A binder for the jacalin-type lectin domain-containing protein from the Bacillus cereus group had to cover a surface of strands and loops on which aliphatic and aromatic side chains lay among polar and charged ones. The chemical problem was to bury nonpolar surface without stranding polar groups away from water. The starting design was a 64-residue minibinder of three helices, and a script chose the changes, applying each set to the running best. All structures and binding effects described here were predicted by computation, and none was measured.

Target sequence: MLNNEVYLRAVDISGEYTGWIQIDGFQSDTLYLTIQSNGVVTGTIYDGSKPGQFIKLAILTGTYDMNTGMIVLNQVVSGTESPFIFNGIISSPINPHGVNRFLGTVFHDFSVWGWVAVIQPLPKLPSLKY

Starting binder sequence: MTREEELERVKGELDRLFDQAAEALERGAPKEEFRDVPRQLGRLARGDPGIFIEAAAEVAREQR

Here is the predicted structure of the unmutated complex.
Amino acid sequence: MLNNEVYLRAVDISGEYTGWIQIDGFQSDTLYLTIQSNGVVTGTIYDGSKPGQFIKLAILTGTYDMNTGMIVLNQVVSGTESPFIFNGIISSPINPHGVNRFLGTVFHDFSVWGWVAVIQPLPKLPSLKY
Amino acid sequence: MTREEELERVKGELDRLFDQAAEALERGAPKEEFRDVPRQLGRLARGDPGIFIEAAAEVAREQR
């Protein structure tokens, strides 16, 4: 009984994540995250709107806190630039249909947008061929 | 609406968005359909960012 609590806790969420940011009027800010098992997070925002071209727009650094299930990322900026600041929460893969994913917001100046990211590679699911 | 009632409403919306994202992923939905989730997240947060952050923290804690 007590040993079963280990697998009911937070699962290992380390890995590579791909996602996107939905900014009004933009289609293509692609988010790429690497989450280490120690909670260190690095990321990159790309402009992926043109096939075969991935222009790096931003570098992100931050942490995932396995005690709270929250992730925080800050854009690395220079000088007086206002950074993009990401906050998010993870969906636990405890349920049998779960895939590690983050939902959250990104703040820049006085604007806020949403973002999502999913672990890669995706598990083989019956519906993934669509 | 009290702050506590609004907090519970936003937590419910976050749970629904997790479900929506999971269903879209399981179907292999195209990126354009899947975008509805981050769009709704942005609108929810713009309503009351303080409540949104608090609700997100509570949902994350409850997922543990």

Trial 1 concerned L17V with L41E, which weakened predicted affinity for the target. Binder Leu41 in helix 2 had rested on target Leu103, which Leu17 in helix 1 only grazed. The variant could not be placed reliably on the target. A carboxylate facing a leucine was a plausible cause, although the two changes were not separated.

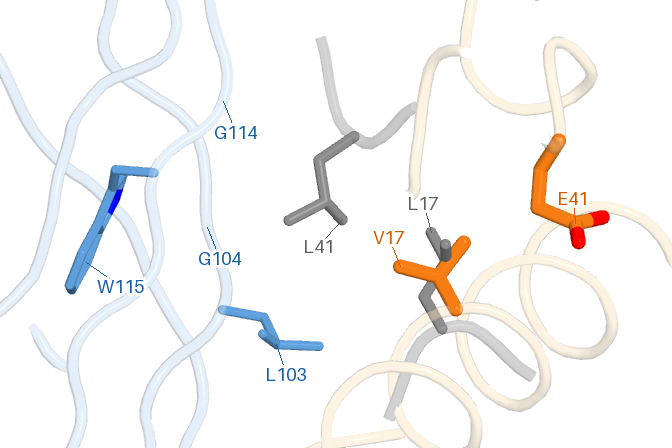
L41E and L17V laid onto the earlier design's pose, with old side chains gray, new ones orange, and target Leu103, Gly104, Gly114 and Trp115 blue. Dashes in these pictures mark polar contacts in a single prediction; the text follows the consensus of the predictions, so the two can differ.

What was modeled in trial 2 was R46F, and it appeared to impair binding. Binder Arg46 in helix 2 had lain against target Val112 and hydrogen-bonded to its backbone. Phenylalanine has no side-chain donor, which may explain why no dependable binding mode emerged. The starting design remained the running best.

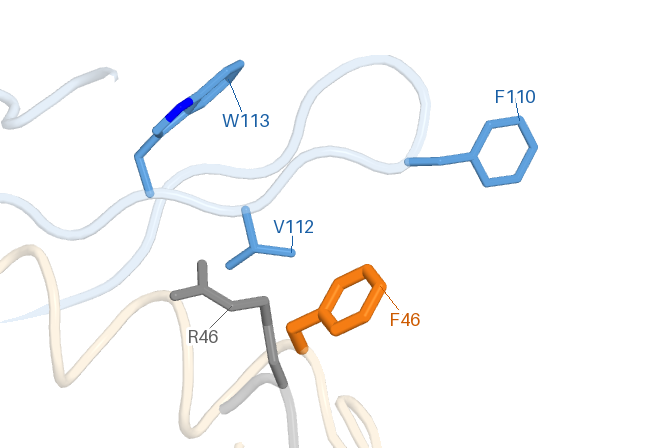
R46F beside target Phe110, Val112 and Trp113.

In trial 3, P38A was examined. Predicted binding was greatly enhanced, and the change was carried forward. Binder Pro38 in helix 2 had contacted target Gln22, Gly114, Trp115 and Val116, whereas alanine kept only Trp115. The backbone of binder Phe18 gained a hydrogen bond to target Arg101, and binder Arg39 reached target Gln22, although contacts elsewhere with target Val116, Met70 and Met66 lapsed. Alanine is smaller and restores a backbone NH, so it probably let the helix sit better against the strands.

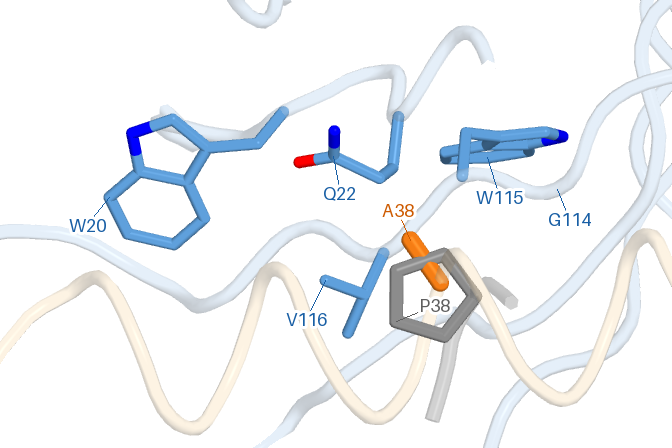
P38A with target Trp20, Gln22, Gly114, Trp115 and Val116.

For the binder carrying A22I and Q63Y in trial 4, predicted association was strongly disfavored relative to the running best. Binder Ala22 in helix 1 had touched target Arg101, and Gln63 in helix 3 had hydrogen-bonded with target Ser92. The variant had no well-defined placement, and either bulkier side chain might have been responsible.

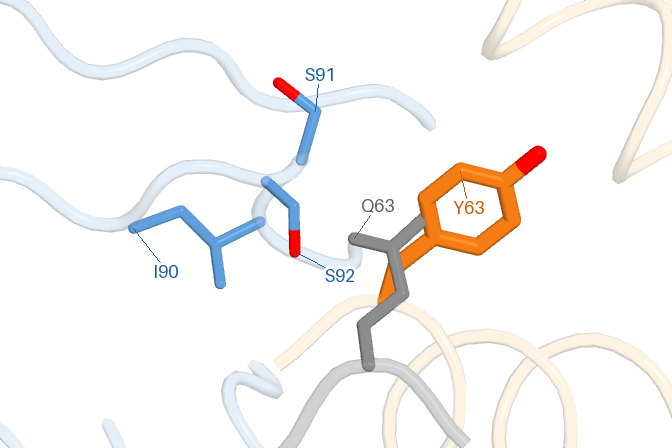
Q63Y near target Ile90, Ser91 and Ser92.

Trial 5 concerned F52Y with V59I, which left predicted affinity about as it was, and neither was kept. These helix 3 positions still lay against target Thr105 and Ile89, respectively. New packing elsewhere on target Phe107 and Asn87 may have offset a lost contact with target Val118 and a lost hydrogen bond to the Ser92 backbone.

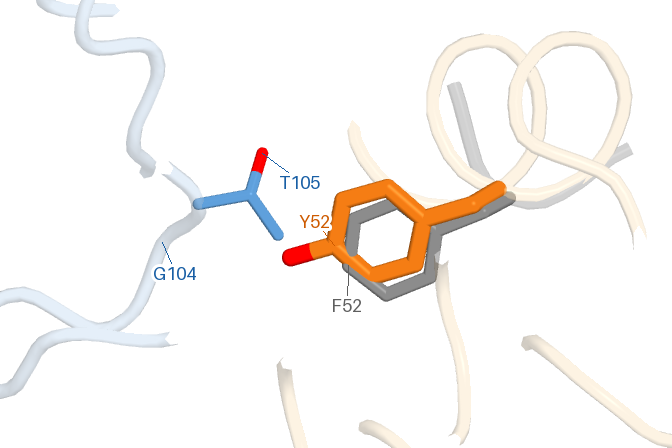
F52Y beside target Gly104 and Thr105.

The changes modeled in trial 6 were L41S and R46M, and they appeared to impair binding. Binder Ser41 exchanged packing on target Leu103 for a hydrogen bond to the Gly104 backbone. Binder Met46 merely brushed target Val112, whereas arginine had bonded to its backbone and formed a salt bridge with target Asp24. The new hydrogen bond apparently did not repay the combined losses.

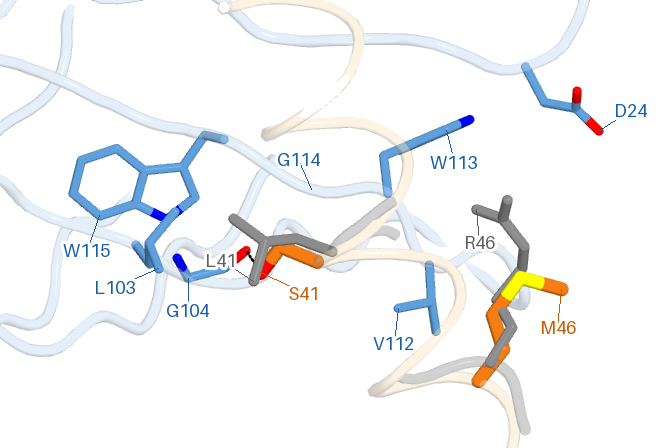
L41S and R46M with target residues including Asp24, Leu103, Gly104 and Val112.

In trial 7, Q63R was examined, and predicted binding was greatly diminished. Binder Gln63 had hydrogen-bonded with target Ser92, whereas arginine lost that attachment and brought its positive charge close to target Arg101. Repulsion probably compounded the loss, suggesting that a neutral amide suited this spot better.

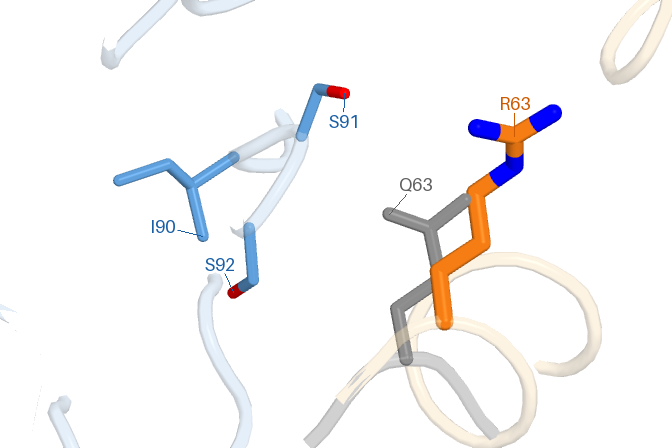
Q63R near target Ile90, Ser91 and Ser92.

For the binder carrying F18Y in trial 8, computed association was strongly disfavored. Binder Phe18 in helix 1 had nestled among target Ile89, Ile90, Ser91 and Leu103, with its backbone bonded to Arg101. Tyrosine retained only Leu103, and contacts along binder helix 2 shifted too. The added hydroxyl presumably lacked room or a partner in this largely nonpolar patch.

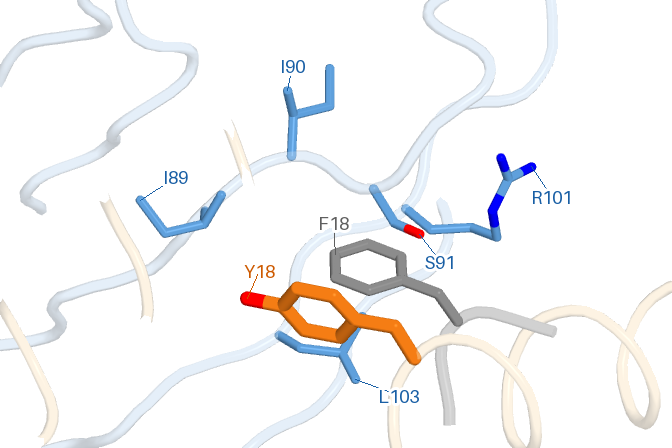
F18Y among target Ile89, Ile90, Ser91, Arg101 and Leu103.

Trial 9 concerned A38P with G42A, which sharply weakened predicted affinity. In helix 2, binder Ala38 had rested on target Trp115, and Gly42 had skimmed target Trp113 and Gly114. No reliable complex emerged. Restoring proline undid the earlier beneficial change, but the starting design had docked with that proline, so the new methyl at position 42 may have added crowding.

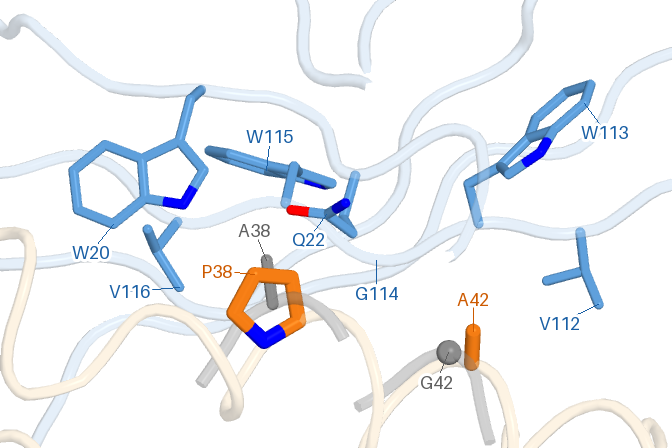
A38P and G42A with target residues including Gln22, Trp113, Gly114 and Trp115.

What was modeled in trial 10 was F34Y with A56V, and it appeared to impair binding severely. Binder position 34 in helix 2 kept target Trp20 but lost Val118, while position 56 in helix 3 stayed on target Ile89. The backbone bond from binder Phe18 to target Arg101 also disappeared. Either the hydroxyl or the branched valine could have disturbed the binder's seating.

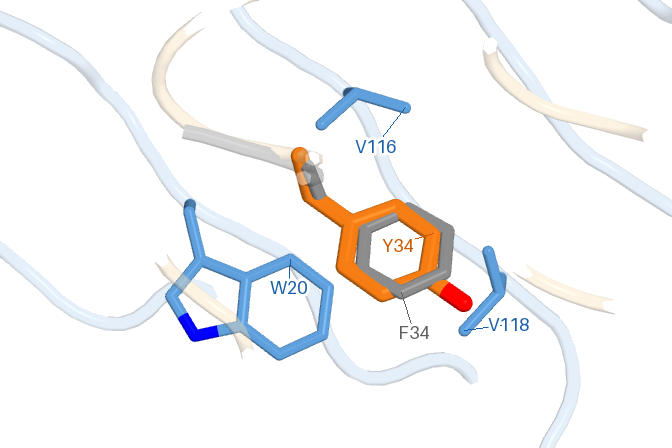
F34Y beside target Trp20, Val116 and Val118.

In trial 11, R35F and G42A were examined together, and predicted binding was greatly diminished. Binder Arg35 in helix 2 had contacted target Trp20 and Ser28, hydrogen-bonding to the latter. As with the previous variant containing G42A, the bound arrangement was uncertain. That cast suspicion on the added methyl, without excluding harm from the phenylalanine.

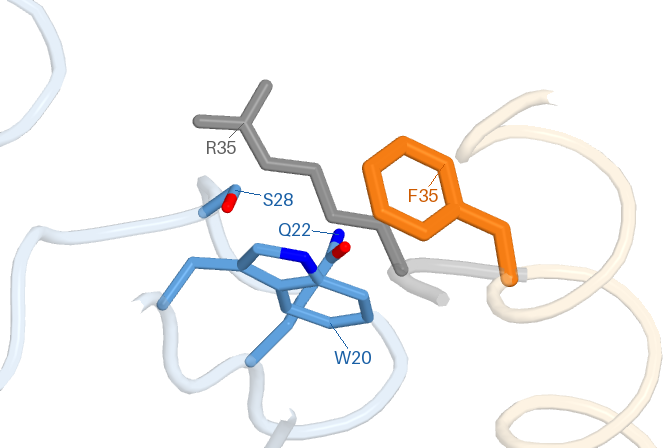
R35F near target Trp20, Gln22 and Ser28.

For the binder carrying A56N in trial 12, predicted association was strongly disfavored relative to the running best. Asparagine touched target Ile89 as alanine had, while binder Phe34 lost target Val118. These contacts hardly explained so large an effect. One possibility was that the short side chain held its amide against nonpolar surface without a hydrogen-bond partner.

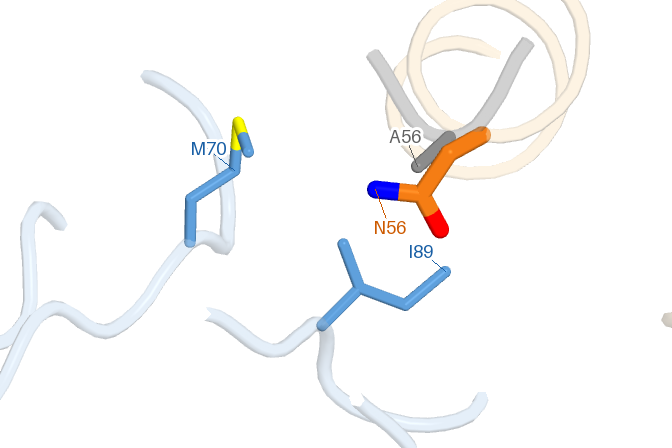
A56N beside target Met70 and Ile89.

Trial 13 concerned A22M with E26A, which weakened predicted affinity. In helix 1, binder Met22 kept target Arg101 and reached Pro93, but Ala26 gave up the glutamate's contact with target His97. Among several other shifts, binder Phe18 lost its backbone bond to target Arg101. Extra bulk beside that arginine, the missing histidine contact, or both may have been at fault.

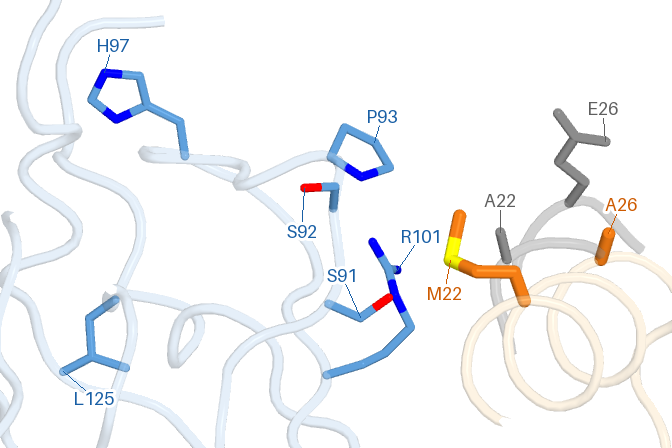
A22M and E26A with target residues including Pro93, His97 and Arg101.

The changes modeled in trial 14 were L25A and K31P, and they appeared to enhance binding, so both were carried forward. Binder Leu25 in helix 1 had pressed against target Val99 and Val118, which alanine scarcely reached. Binder Pro31 lay on target Trp20, as lysine had. The contacts did not explain the gain. Proline often suits the first turn of a helix and may have steadied helix 2, or the smaller residue at 25 may have eased the fit.

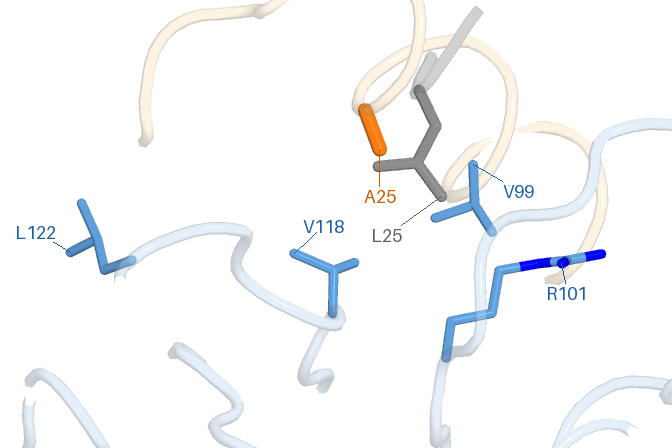
L25A near target Val99, Arg101, Val118 and Leu122.

In trial 15, A38V and Q63Y were examined, and predicted binding was greatly diminished. Binder Ala38 had sat on target Trp115, and Gln63 had touched and hydrogen-bonded to target Ser92. The variant found no convincing position. Valine may have been too bulky where alanine had outperformed proline, but Q63Y had also appeared in an earlier poorly placed variant, so the cause stayed unresolved.

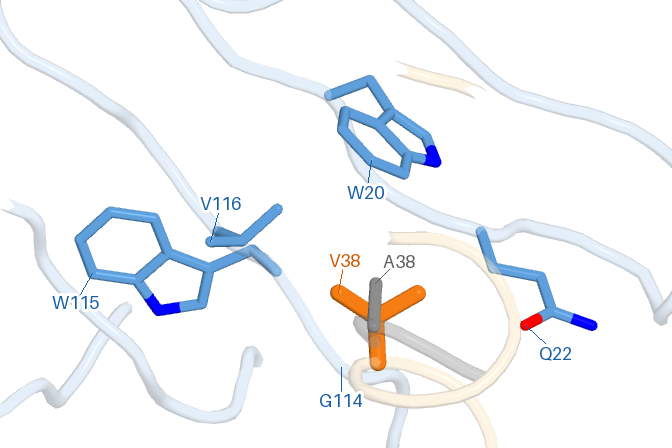
A38V with target Trp20, Gln22, Gly114, Trp115 and Val116.

For the binder carrying A22T and P31V in trial 16, computed association was strongly disfavored. Binder Thr22 stayed on target Arg101 and hydrogen-bonded to it, but lost alanine's contact with target His97. Binder Val31 still met target Trp20. Every larger residue at 22 had accompanied a decline, consistent with limited room, although none was tested alone and removing the proline could also have mattered.

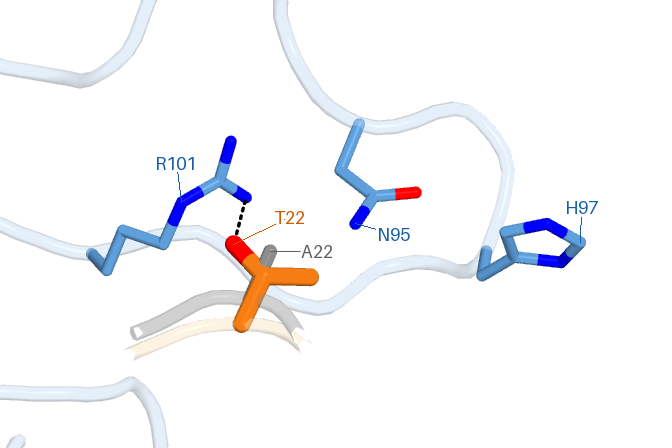
A22T beside target Asn95, His97 and Arg101.

Trial 17 concerned E23D, which left predicted affinity essentially as it was, and the change was not kept. Binder Glu23 in helix 1 had made no persistent target contact, and aspartate only grazed target His97. Shortening a peripheral side chain while preserving its charge seemed to matter little.

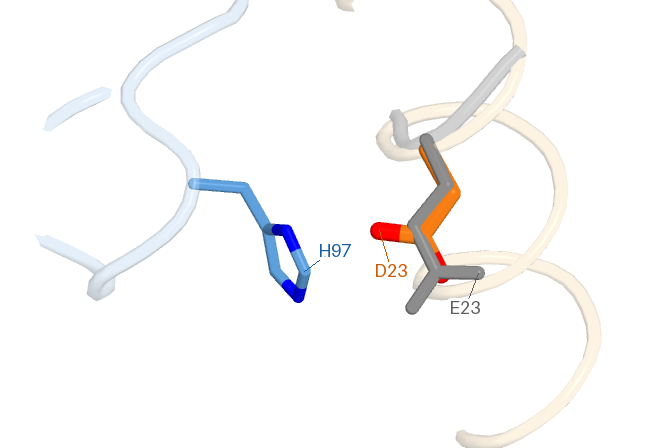
E23D near target His97.

What was modeled in trial 18 was E6R with A56K, and it appeared to enhance binding, so both were carried forward. Binder position 6 in helix 1 had no lasting target contact before or after. Binder Lys56 preserved the packing on target Ile89 and added a hydrogen bond to Asn87, while binder Ala25 gained target Leu122. Unlike asparagine, lysine could plausibly lay methylene groups over the isoleucine and carry its polar tip to a partner. A contribution from E6R was not excluded.

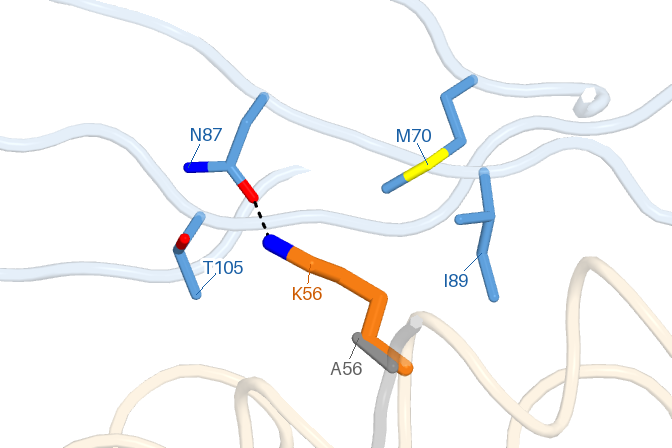
A56K with target Met70, Asn87, Ile89 and Thr105.

In trial 19, R35Q was examined. Predicted binding was essentially unaffected, and the running best stood. Binder Arg35 had contacted target Trp20 and Gln22, whereas glutamine contacted Trp20 and Ser28 and hydrogen-bonded to the serine. That bond may have balanced the loss of the salt bridge between binder Arg46 and target Asp24.

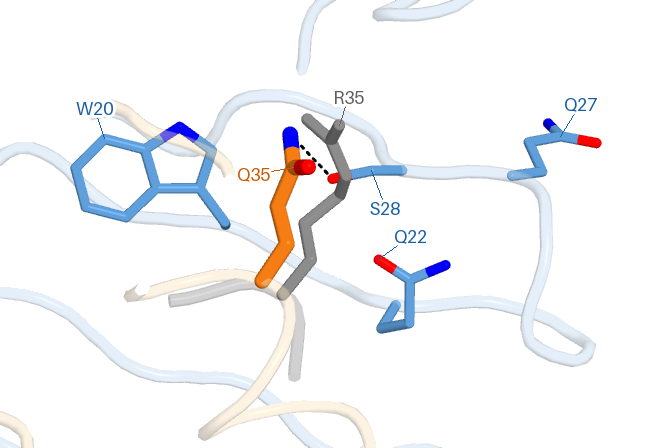
R35Q near target Trp20, Gln22, Gln27 and Ser28.

The overall best design came from trial 18 and carried E6R, L25A, K31P, P38A and A56K. Its predicted binding was far better than that of the starting design, and its interface was modeled with confidence.

Final binder sequence: MTREERLERVKGELDRLFDQAAEAAERGAPPEEFRDVARQLGRLARGDPGIFIEAKAEVAREQR

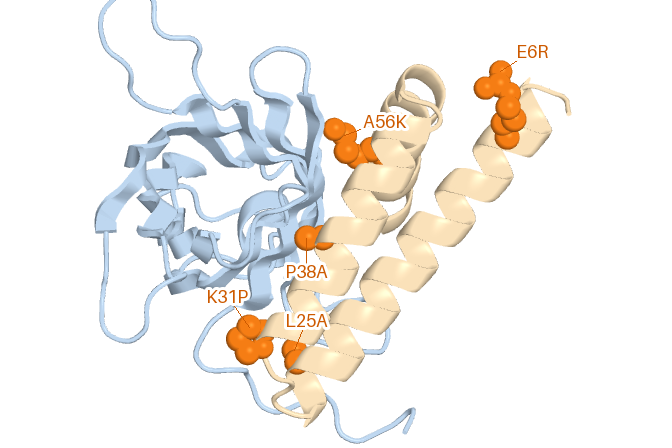
The final complex, with the target pale blue, the binder pale orange, and side chains that differ from the start as orange spheres.

Taken together, the predictions favored a nonpolar center, with binder Phe18 against target Ile89, Ile90, Ser91 and Leu103, supported by binder Leu41 on Leu103 and binder Val59 and Ala60 on Ile89. Binder Pro31 and Phe34 covered target Trp20. Small residues were preferred where the helices approached the target, most clearly alanine at binder position 38 over target Trp115. The support for binder Ala22, Ala25 and Gly42, like that for Pro31, Phe34 and Leu41, came only from paired changes.

Around that center, the predictions favored polar side chains long enough to reach a partner: binder Arg46 with target Asp24 and the Val112 backbone, binder Lys56 with target Asn87, and binder Gln63 with target Ser91 and Ser92. Conservative changes at binder positions 23, 35, 52 and 59 were tolerated. The clearest things to avoid were a hydroxyl on the ring at 18, proline at 38, a short amide at 56, and a positive charge at 63 beside target Arg101. An aromatic ring in place of the arginine at 46 was also disfavored, though less severely.